Side-chain replacements in a minibinder against an HPt domain-containing protein

The target was an HPt domain-containing protein from Chromatiaceae.

Target sequence: MSPNPVSQFDSLSARDEESALESAGDDAALAAELFEALIMGLPAEIESLRACLGESDWPGLAEYAHQTRGATRYCGVPALDAAIEALERAARASDPLRCSEGLAQVEVQVKRLVEP

Starting binder sequence: SIEKLKKQLKAMYEDALEDGDEELLEEIKAAIEKMSAEELKEGIKEIHLYFLSGERRRLLRRR

Computed backbone of the complex, before any changes:
Amino acid sequence: MSPNPVSQFDSLSARDEESALESAGDDAALAAELFEALIMGLPAEIESLRACLGESDWPGLAEYAHQTRGATRYCGVPALDAAIEALERAARASDPLRCSEGLAQVEVQVKRLVEP
Amino acid sequence: SIEKLKKQLKAMYEDALEDGDEELLEEIKAAIEKMSAEELKEGIKEIHLYFLSGERRRLLRRR
């Protein structure tokens, strides 16, 4: 039986250090600073996403998800970035179930980054 | 290296064009014009924090 992925994000790296370095101009200290800033800011970002979901504010959810990608697309975090992109798409489609599942996946990928 | 740092800022500029955020575009453009690696890195950090700050959210929610 061929592999059948359980989640579309399982095959993506949580952390891609080569991509992180490239986005930091190959400066390892800068890459670490950007990653640390992302990790420190994610709790507030997730709370904003949760608030929008709880209010059924799909345009707000899409906008906060889009803004968060401005940070995640440059930190070498492919699984998390893909999860946030999926959440943004779900919000633009005004699809409550996909948004709920999408936010849950974002939280999973954040945990994957911060827990070895 | 200065060249790789400028390359990254230009990538960020291209992404920001899709958003139409004029304040962000001006900030990136100013950062690209810096000549030292230290100044260029500071610009990248400031843009990164901009995406994580409440100031950008406040502006976007106004619309």

All structures and binding effects described here were inferred by computation, and none was measured.

1. The first variant, Ile44Met/Leu52Gln, lowered predicted affinity relative to the starting binder, which remained the current lead. Both positions lay in binder helix 3. Ile44 had rested against target Leu30 and Leu34, whereas methionine reached only Leu30. Leu52 had touched target Ala37, Leu38 and Ala71, and glutamine kept only Ala71. A polar amide probably suited this nonpolar patch poorly, although either replacement could have caused the loss.

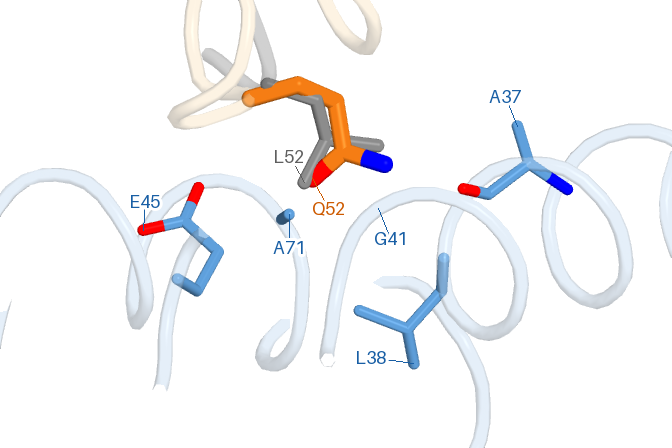
Leu52Gln, with the old side chain in gray, the new one in orange, and target Ala37, Leu38, Gly41, Glu45 and Ala71 in blue. Only one of the repeated predictions is pictured each time, with dashes for its possible hydrogen bonds; the discussion ignores those that don't recur across predictions.

2. Leu60Tyr left predicted affinity about the same and was not kept. Neither side chain at this helix 4 position made a lasting contact with the target, so the aromatic ring apparently had nothing to engage.

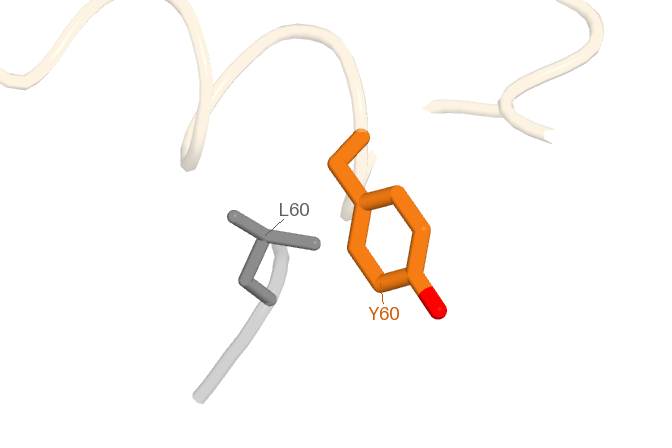
Leu60Tyr, with the old binder overlaid on the new pose and no target residue near enough to draw.

3. With Ser53Met, the modelled interface was essentially unchanged, and the current lead stood. In the loop after binder helix 3, neither the small, polar serine nor the longer methionine held on to any target residue.

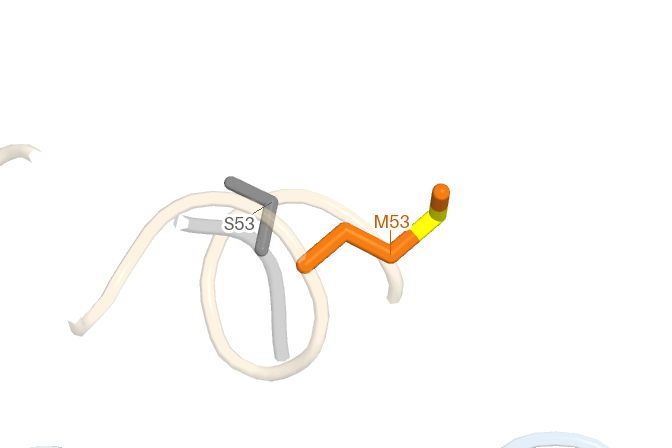
Ser53Met, with no target residue close enough to show.

4. Arg56His made no appreciable difference to predicted affinity and was set aside. The arginine, in binder helix 4, had only grazed target Gln67, while histidine settled against it. Closer contact alone was evidently not enough to help.

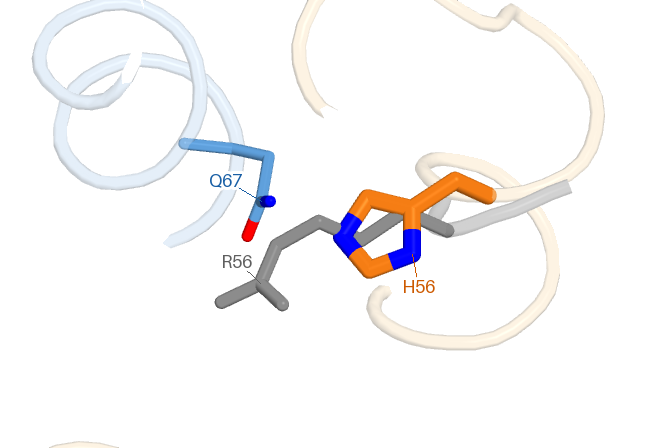
Arg56His beside target Gln67.

5. Predicted affinity held level with Leu60Asn, so leucine stayed. Asparagine formed no persistent target contact either. Aliphatic, aromatic and small polar side chains had now fared alike here, suggesting that this helix 4 position contributed little.

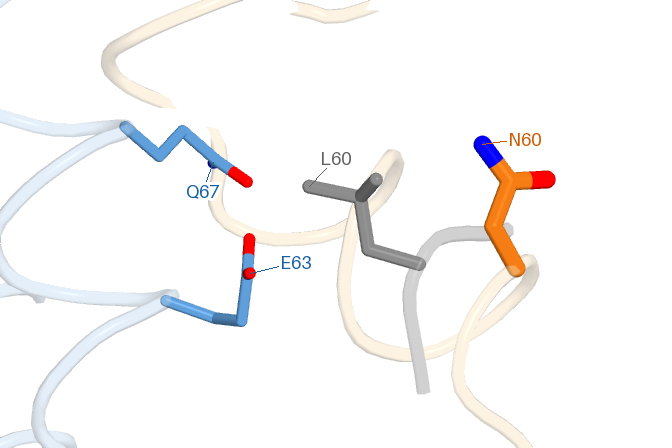
Leu60Asn with target Glu63 and Gln67.

6. Asp15Tyr/Gly54Ser improved the modelled interface and became the current lead. In binder helix 1, Asp15 had formed a salt bridge with target Arg73 and a hydrogen bond to target Tyr74. Tyrosine instead lay across target His66, Arg69, Gly70 and Arg73, hydrogen bonding to both the side chain and the backbone of His66. Binder Glu18 also gained contact with that histidine, though binder Asp19 came near the like charge of target Glu63. Position 54, in helix 4, had no stable contact before or after. The ring's broad footprint was the likelier source of the gain, but neither replacement was tested alone.

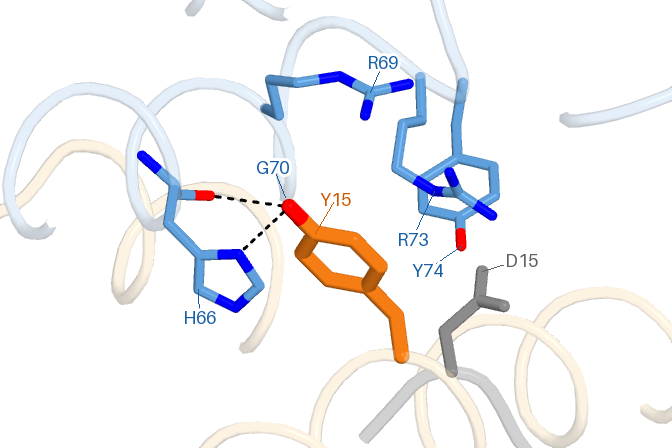
Asp15Tyr among target His66, Arg69, Gly70, Arg73 and Tyr74.

7. The variant Asp19Glu/Arg63Met roughly matched the current lead in predicted affinity and was not adopted. Binder loop residue 19 escaped the negative charge of target Glu63, but exchanged its hydrogen bond to target His66 for contact with Gln67. Binder Glu18 and Ser54 gained hydrogen bonds to target His66 and Glu45, respectively, while the binder's terminal residue 63 stayed unengaged. The gains and losses may have cancelled.

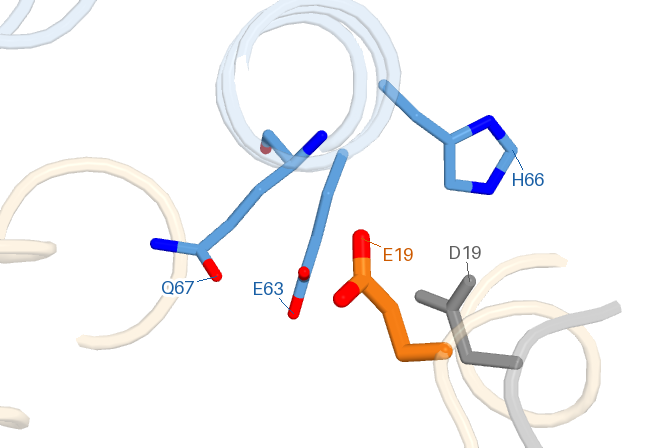
Asp19Glu near target Glu63, His66 and Gln67.

8. With Leu52Lys/Arg56Glu, the modelled interface deteriorated, and the pair was discarded. Lysine gave up the leucine's contacts with target Ala37, Leu38 and Ala71 and touched Gly41 instead. Glutamate lost the contact that Arg56 made with target Gln67 in the current lead. Binder Asp19 also lost its hydrogen bond to target His66, along with its proximity to target Glu63. Both polar replacements of Leu52 had thus shed nonpolar contacts, suggesting a need for a hydrophobic side chain, although each came with a second change.

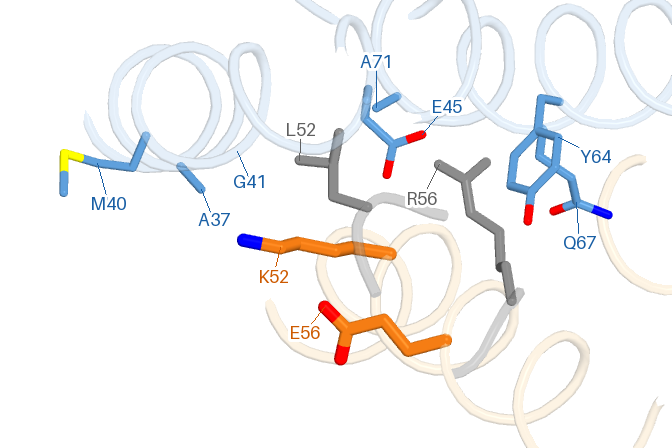
Leu52Lys/Arg56Glu with target residues including Ala37, Gly41, Gln67 and Ala71.

9. Glu18Thr/His48Lys made predicted affinity fall sharply, and the current lead was retained. In binder helix 3, His48 had nestled against target Leu34 and Ala71 and hydrogen bonded to the Leu34 backbone. Lysine kept both neighbours and added target Tyr74, but bonded to the backbone of target Gly70 and Ala71 instead. In the binder loop, Thr18 only brushed target His66, and elsewhere Leu52 lost target Ala37. Burying a charge among nonpolar residues may have cost more than the new bonds repaid, though the threonine's share could not be separated.

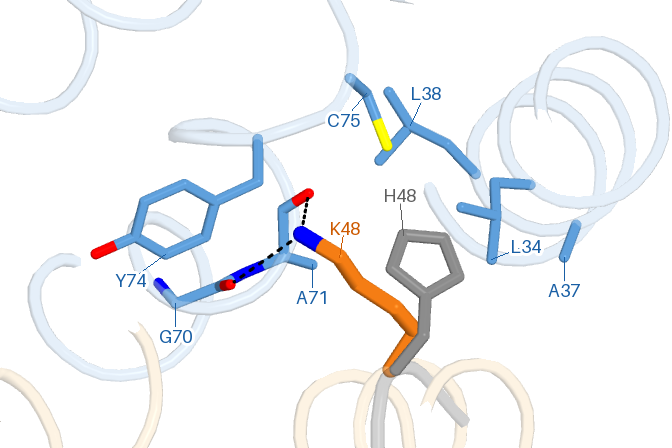
His48Lys amid target residues including Leu34, Gly70, Ala71 and Tyr74.

10. After Phe51Leu/Arg63Thr, predicted affinity was much as before, and neither replacement was kept. Phe51, in binder helix 3, had leaned on target Gln67 and Gly70. Leucine retained Gly70 and made a backbone hydrogen bond to Gln67, while binder residue 63 remained out of steady contact. Binder Lys4 gained target Glu22, and binder Asp19 lost its interactions with target Glu63 and His66. An aromatic ring seemed dispensable at position 51.

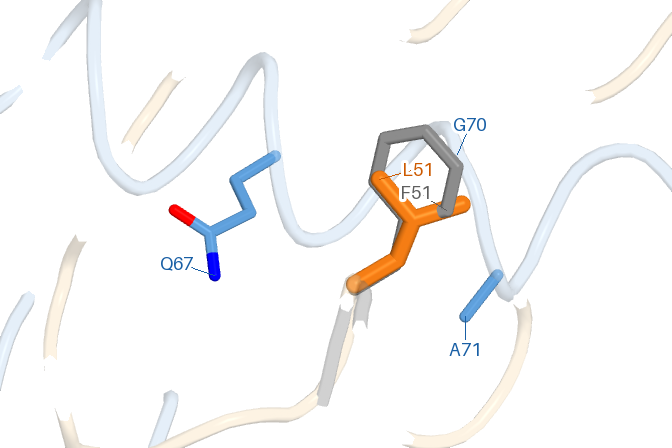
Phe51Leu beside target Gln67, Gly70 and Ala71.

11. When Ile44Met was tried alone, predicted affinity fell, so isoleucine stayed. As in the first variant, methionine touched target Leu30 but lost Leu34, and a new hydrogen bond from binder Glu18 to target His66 did not compensate. Both side chains are hydrophobic, so the compact, branched shape of isoleucine probably fitted these leucines better than a flexible chain.

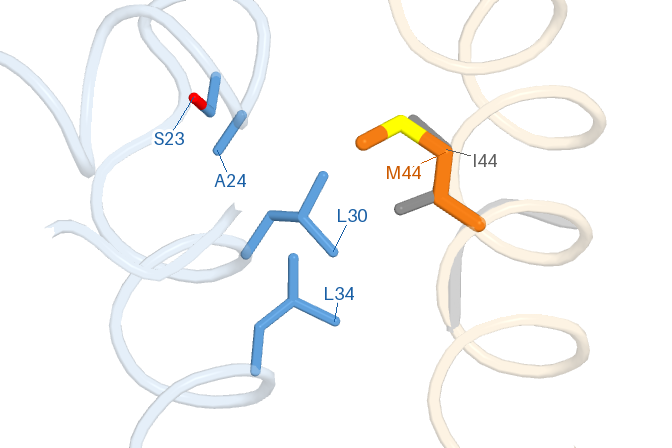
Ile44Met with target Ser23, Ala24, Leu30 and Leu34.

12. With Lys41Arg, predicted affinity rose, and this variant became the current lead. Both side chains at this helix 3 position formed a salt bridge with target Asp27 and touched target Leu30, and lysine had also rested against Asp27. Binder Asp19 moved away from target Glu63 and lost its bond to target His66. These contacts did not clearly explain the gain, though arginine's flat guanidinium group may pair better with a carboxylate.

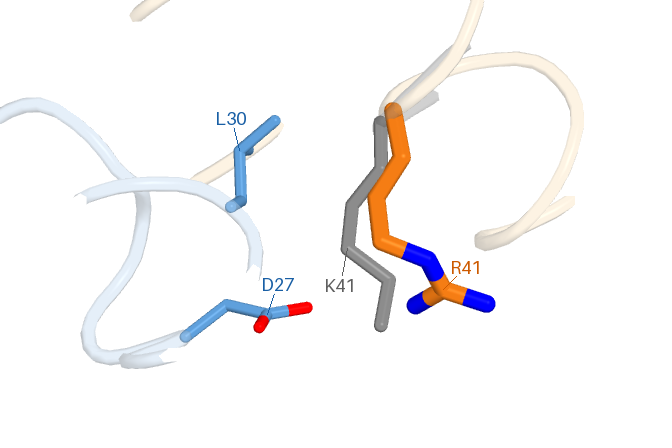
Lys41Arg next to target Asp27 and Leu30.

13. Tyr50Met/Arg58Lys left the modelled interface about as good as before and was not carried forward. A backbone hydrogen bond from Tyr50, in binder helix 3, to target Gln67 disappeared without evident cost. In helix 4, neither basic side chain at position 58 engaged the target consistently.

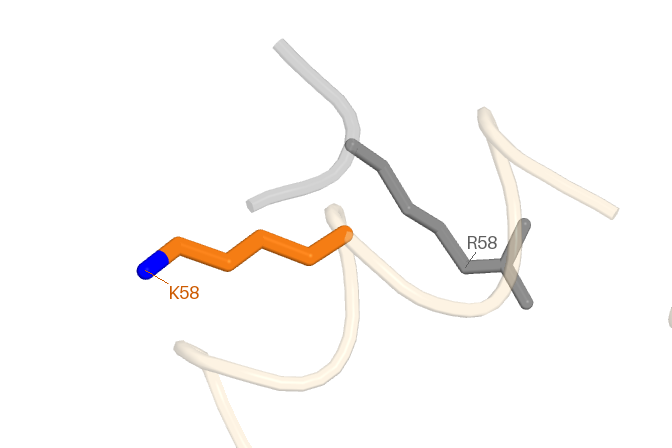
Arg58Lys, with the old binder superimposed on the new pose and no target residue within drawing range.

14. The pair Ile44Phe/Glu55Asn caused the modelled interface to deteriorate and was dropped. Phenylalanine still touched target Leu30 and Leu34, and position 55 in binder helix 4 had no regular partner in either form. Binder Arg41 gained a salt bridge with target Glu33, but binder Leu52 lost target Ala37. The bulky ring may have disturbed the seating of helix 3. Together with the methionine result, this suggested that shape mattered at position 44, though Glu55Asn could have contributed.

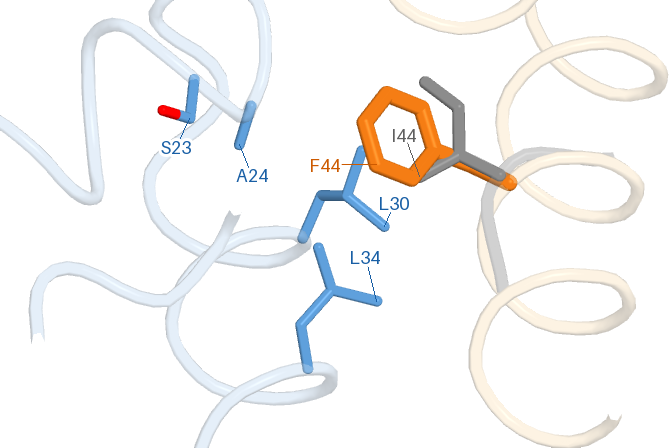
Ile44Phe with target Ser23, Ala24, Leu30 and Leu34.

15. Gln8Thr/Ala11Asp raised predicted affinity, and both helix 1 replacements entered the current lead. Threonine preserved the glutamine's contacts with target Ser23 and Tyr74 and added a hydrogen bond to the Ser23 backbone. Ala11 had scarcely reached target Tyr74, whereas aspartate lay against it, hydrogen bonded to it and formed a salt bridge with target Arg73. This restored the polar pairings once made by binder Asp15. Binder Lys4 also gained a salt bridge with target Glu22. Either replacement, or both, could have supplied the benefit.

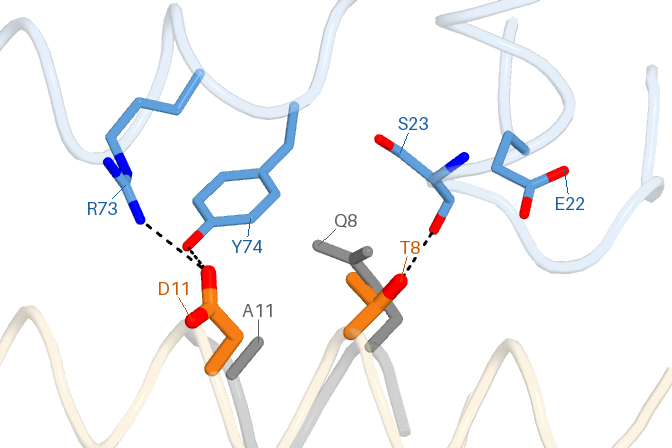
Gln8Thr/Ala11Asp facing target Glu22, Ser23, Arg73 and Tyr74.

16. Lys45Ile had little effect on predicted affinity, and the current lead stood. At this helix 3 position, isoleucine kept contact with target Leu30 but lost target Glu33 and the salt bridge to it. Binder Arg56 and Leu60 picked up target Gln67 and Glu63, respectively, while binder Phe51 and Ser54 lost target Ala71 and Tyr64. The salt bridge was perhaps worth little, or its loss was offset.

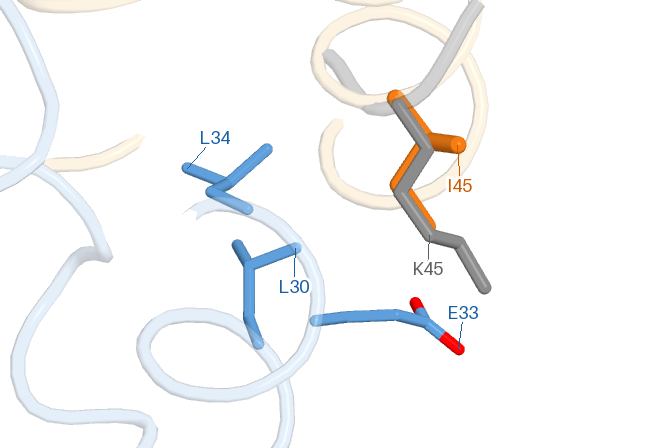
Lys45Ile alongside target Leu30, Glu33 and Leu34.

17. With Arg41Lys/His48Val, predicted affinity fell, and the variant was not kept. Lysine maintained the salt bridge with target Asp27 but reversed an earlier favorable replacement. Valine still touched target Leu34 and Ala71, yet its side chain could not hydrogen bond to the Leu34 backbone. Binder Phe51 lost target Ala71, and new contacts from binder Met12 to target Tyr74 and from binder Glu18 and Asp19 to target His66 did not compensate. Both replacements may have contributed.

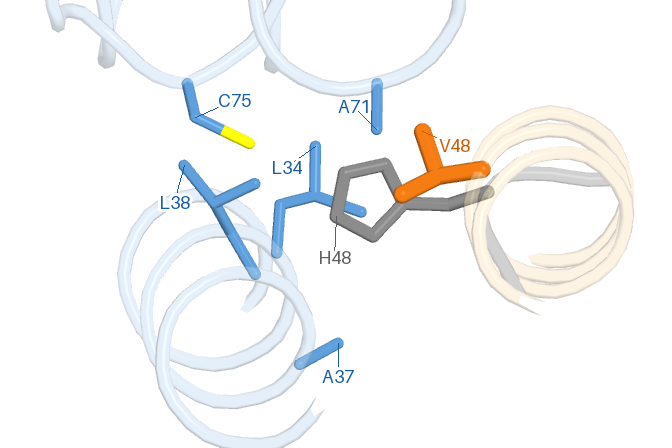
His48Val among target Leu34, Ala37, Leu38, Ala71 and Cys75.

The best design overall was variant 15, which carried Gln8Thr/Ala11Asp/Asp15Tyr/Lys41Arg/Gly54Ser. Its interface was modelled with confidence, and its predicted affinity was far above that of the starting binder.

Final binder sequence: SIEKLKKTLKDMYEYALEDGDEELLEEIKAAIEKMSAEELREGIKEIHLYFLSSERRRLLRRR

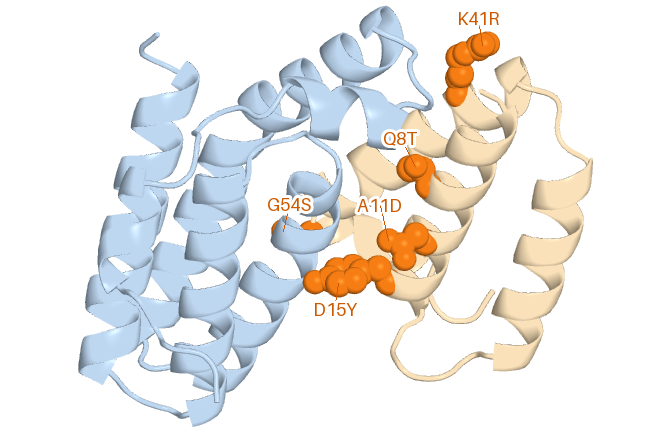
The final complex, with the target in pale blue, the binder in pale orange and the side chains that differ from the start as orange spheres.

Against this target, the predictions favored an interface carried by binder helices 1 and 3. On helix 1, they favored a tyrosine at position 15 spanning target His66 to Arg73, an aspartate at 11 pairing with target Arg73 and Tyr74, and a small threonine at 8 bonding to the target Ser23 backbone, although none of these was tested alone. Binder Lys4, never varied, complemented target Glu22 and Asp26.

On helix 3, the predictions favored arginine over lysine at 41, opposite target Asp27, and a branched isoleucine at 44, against target Leu30 and Leu34. Paired replacements also pointed to a hydrogen-bonding histidine at 48 and a hydrophobic leucine at 52, over target Ala37, Leu38 and Ala71. Binder positions 45, 50 and 51 tolerated the changes tried, and those at 53, 58, 60 and 63 brought no predicted gain. The modelled results argued against methionine at 44 and, less certainly, against phenylalanine there, lysine or valine at 48, and polar or charged side chains at 52.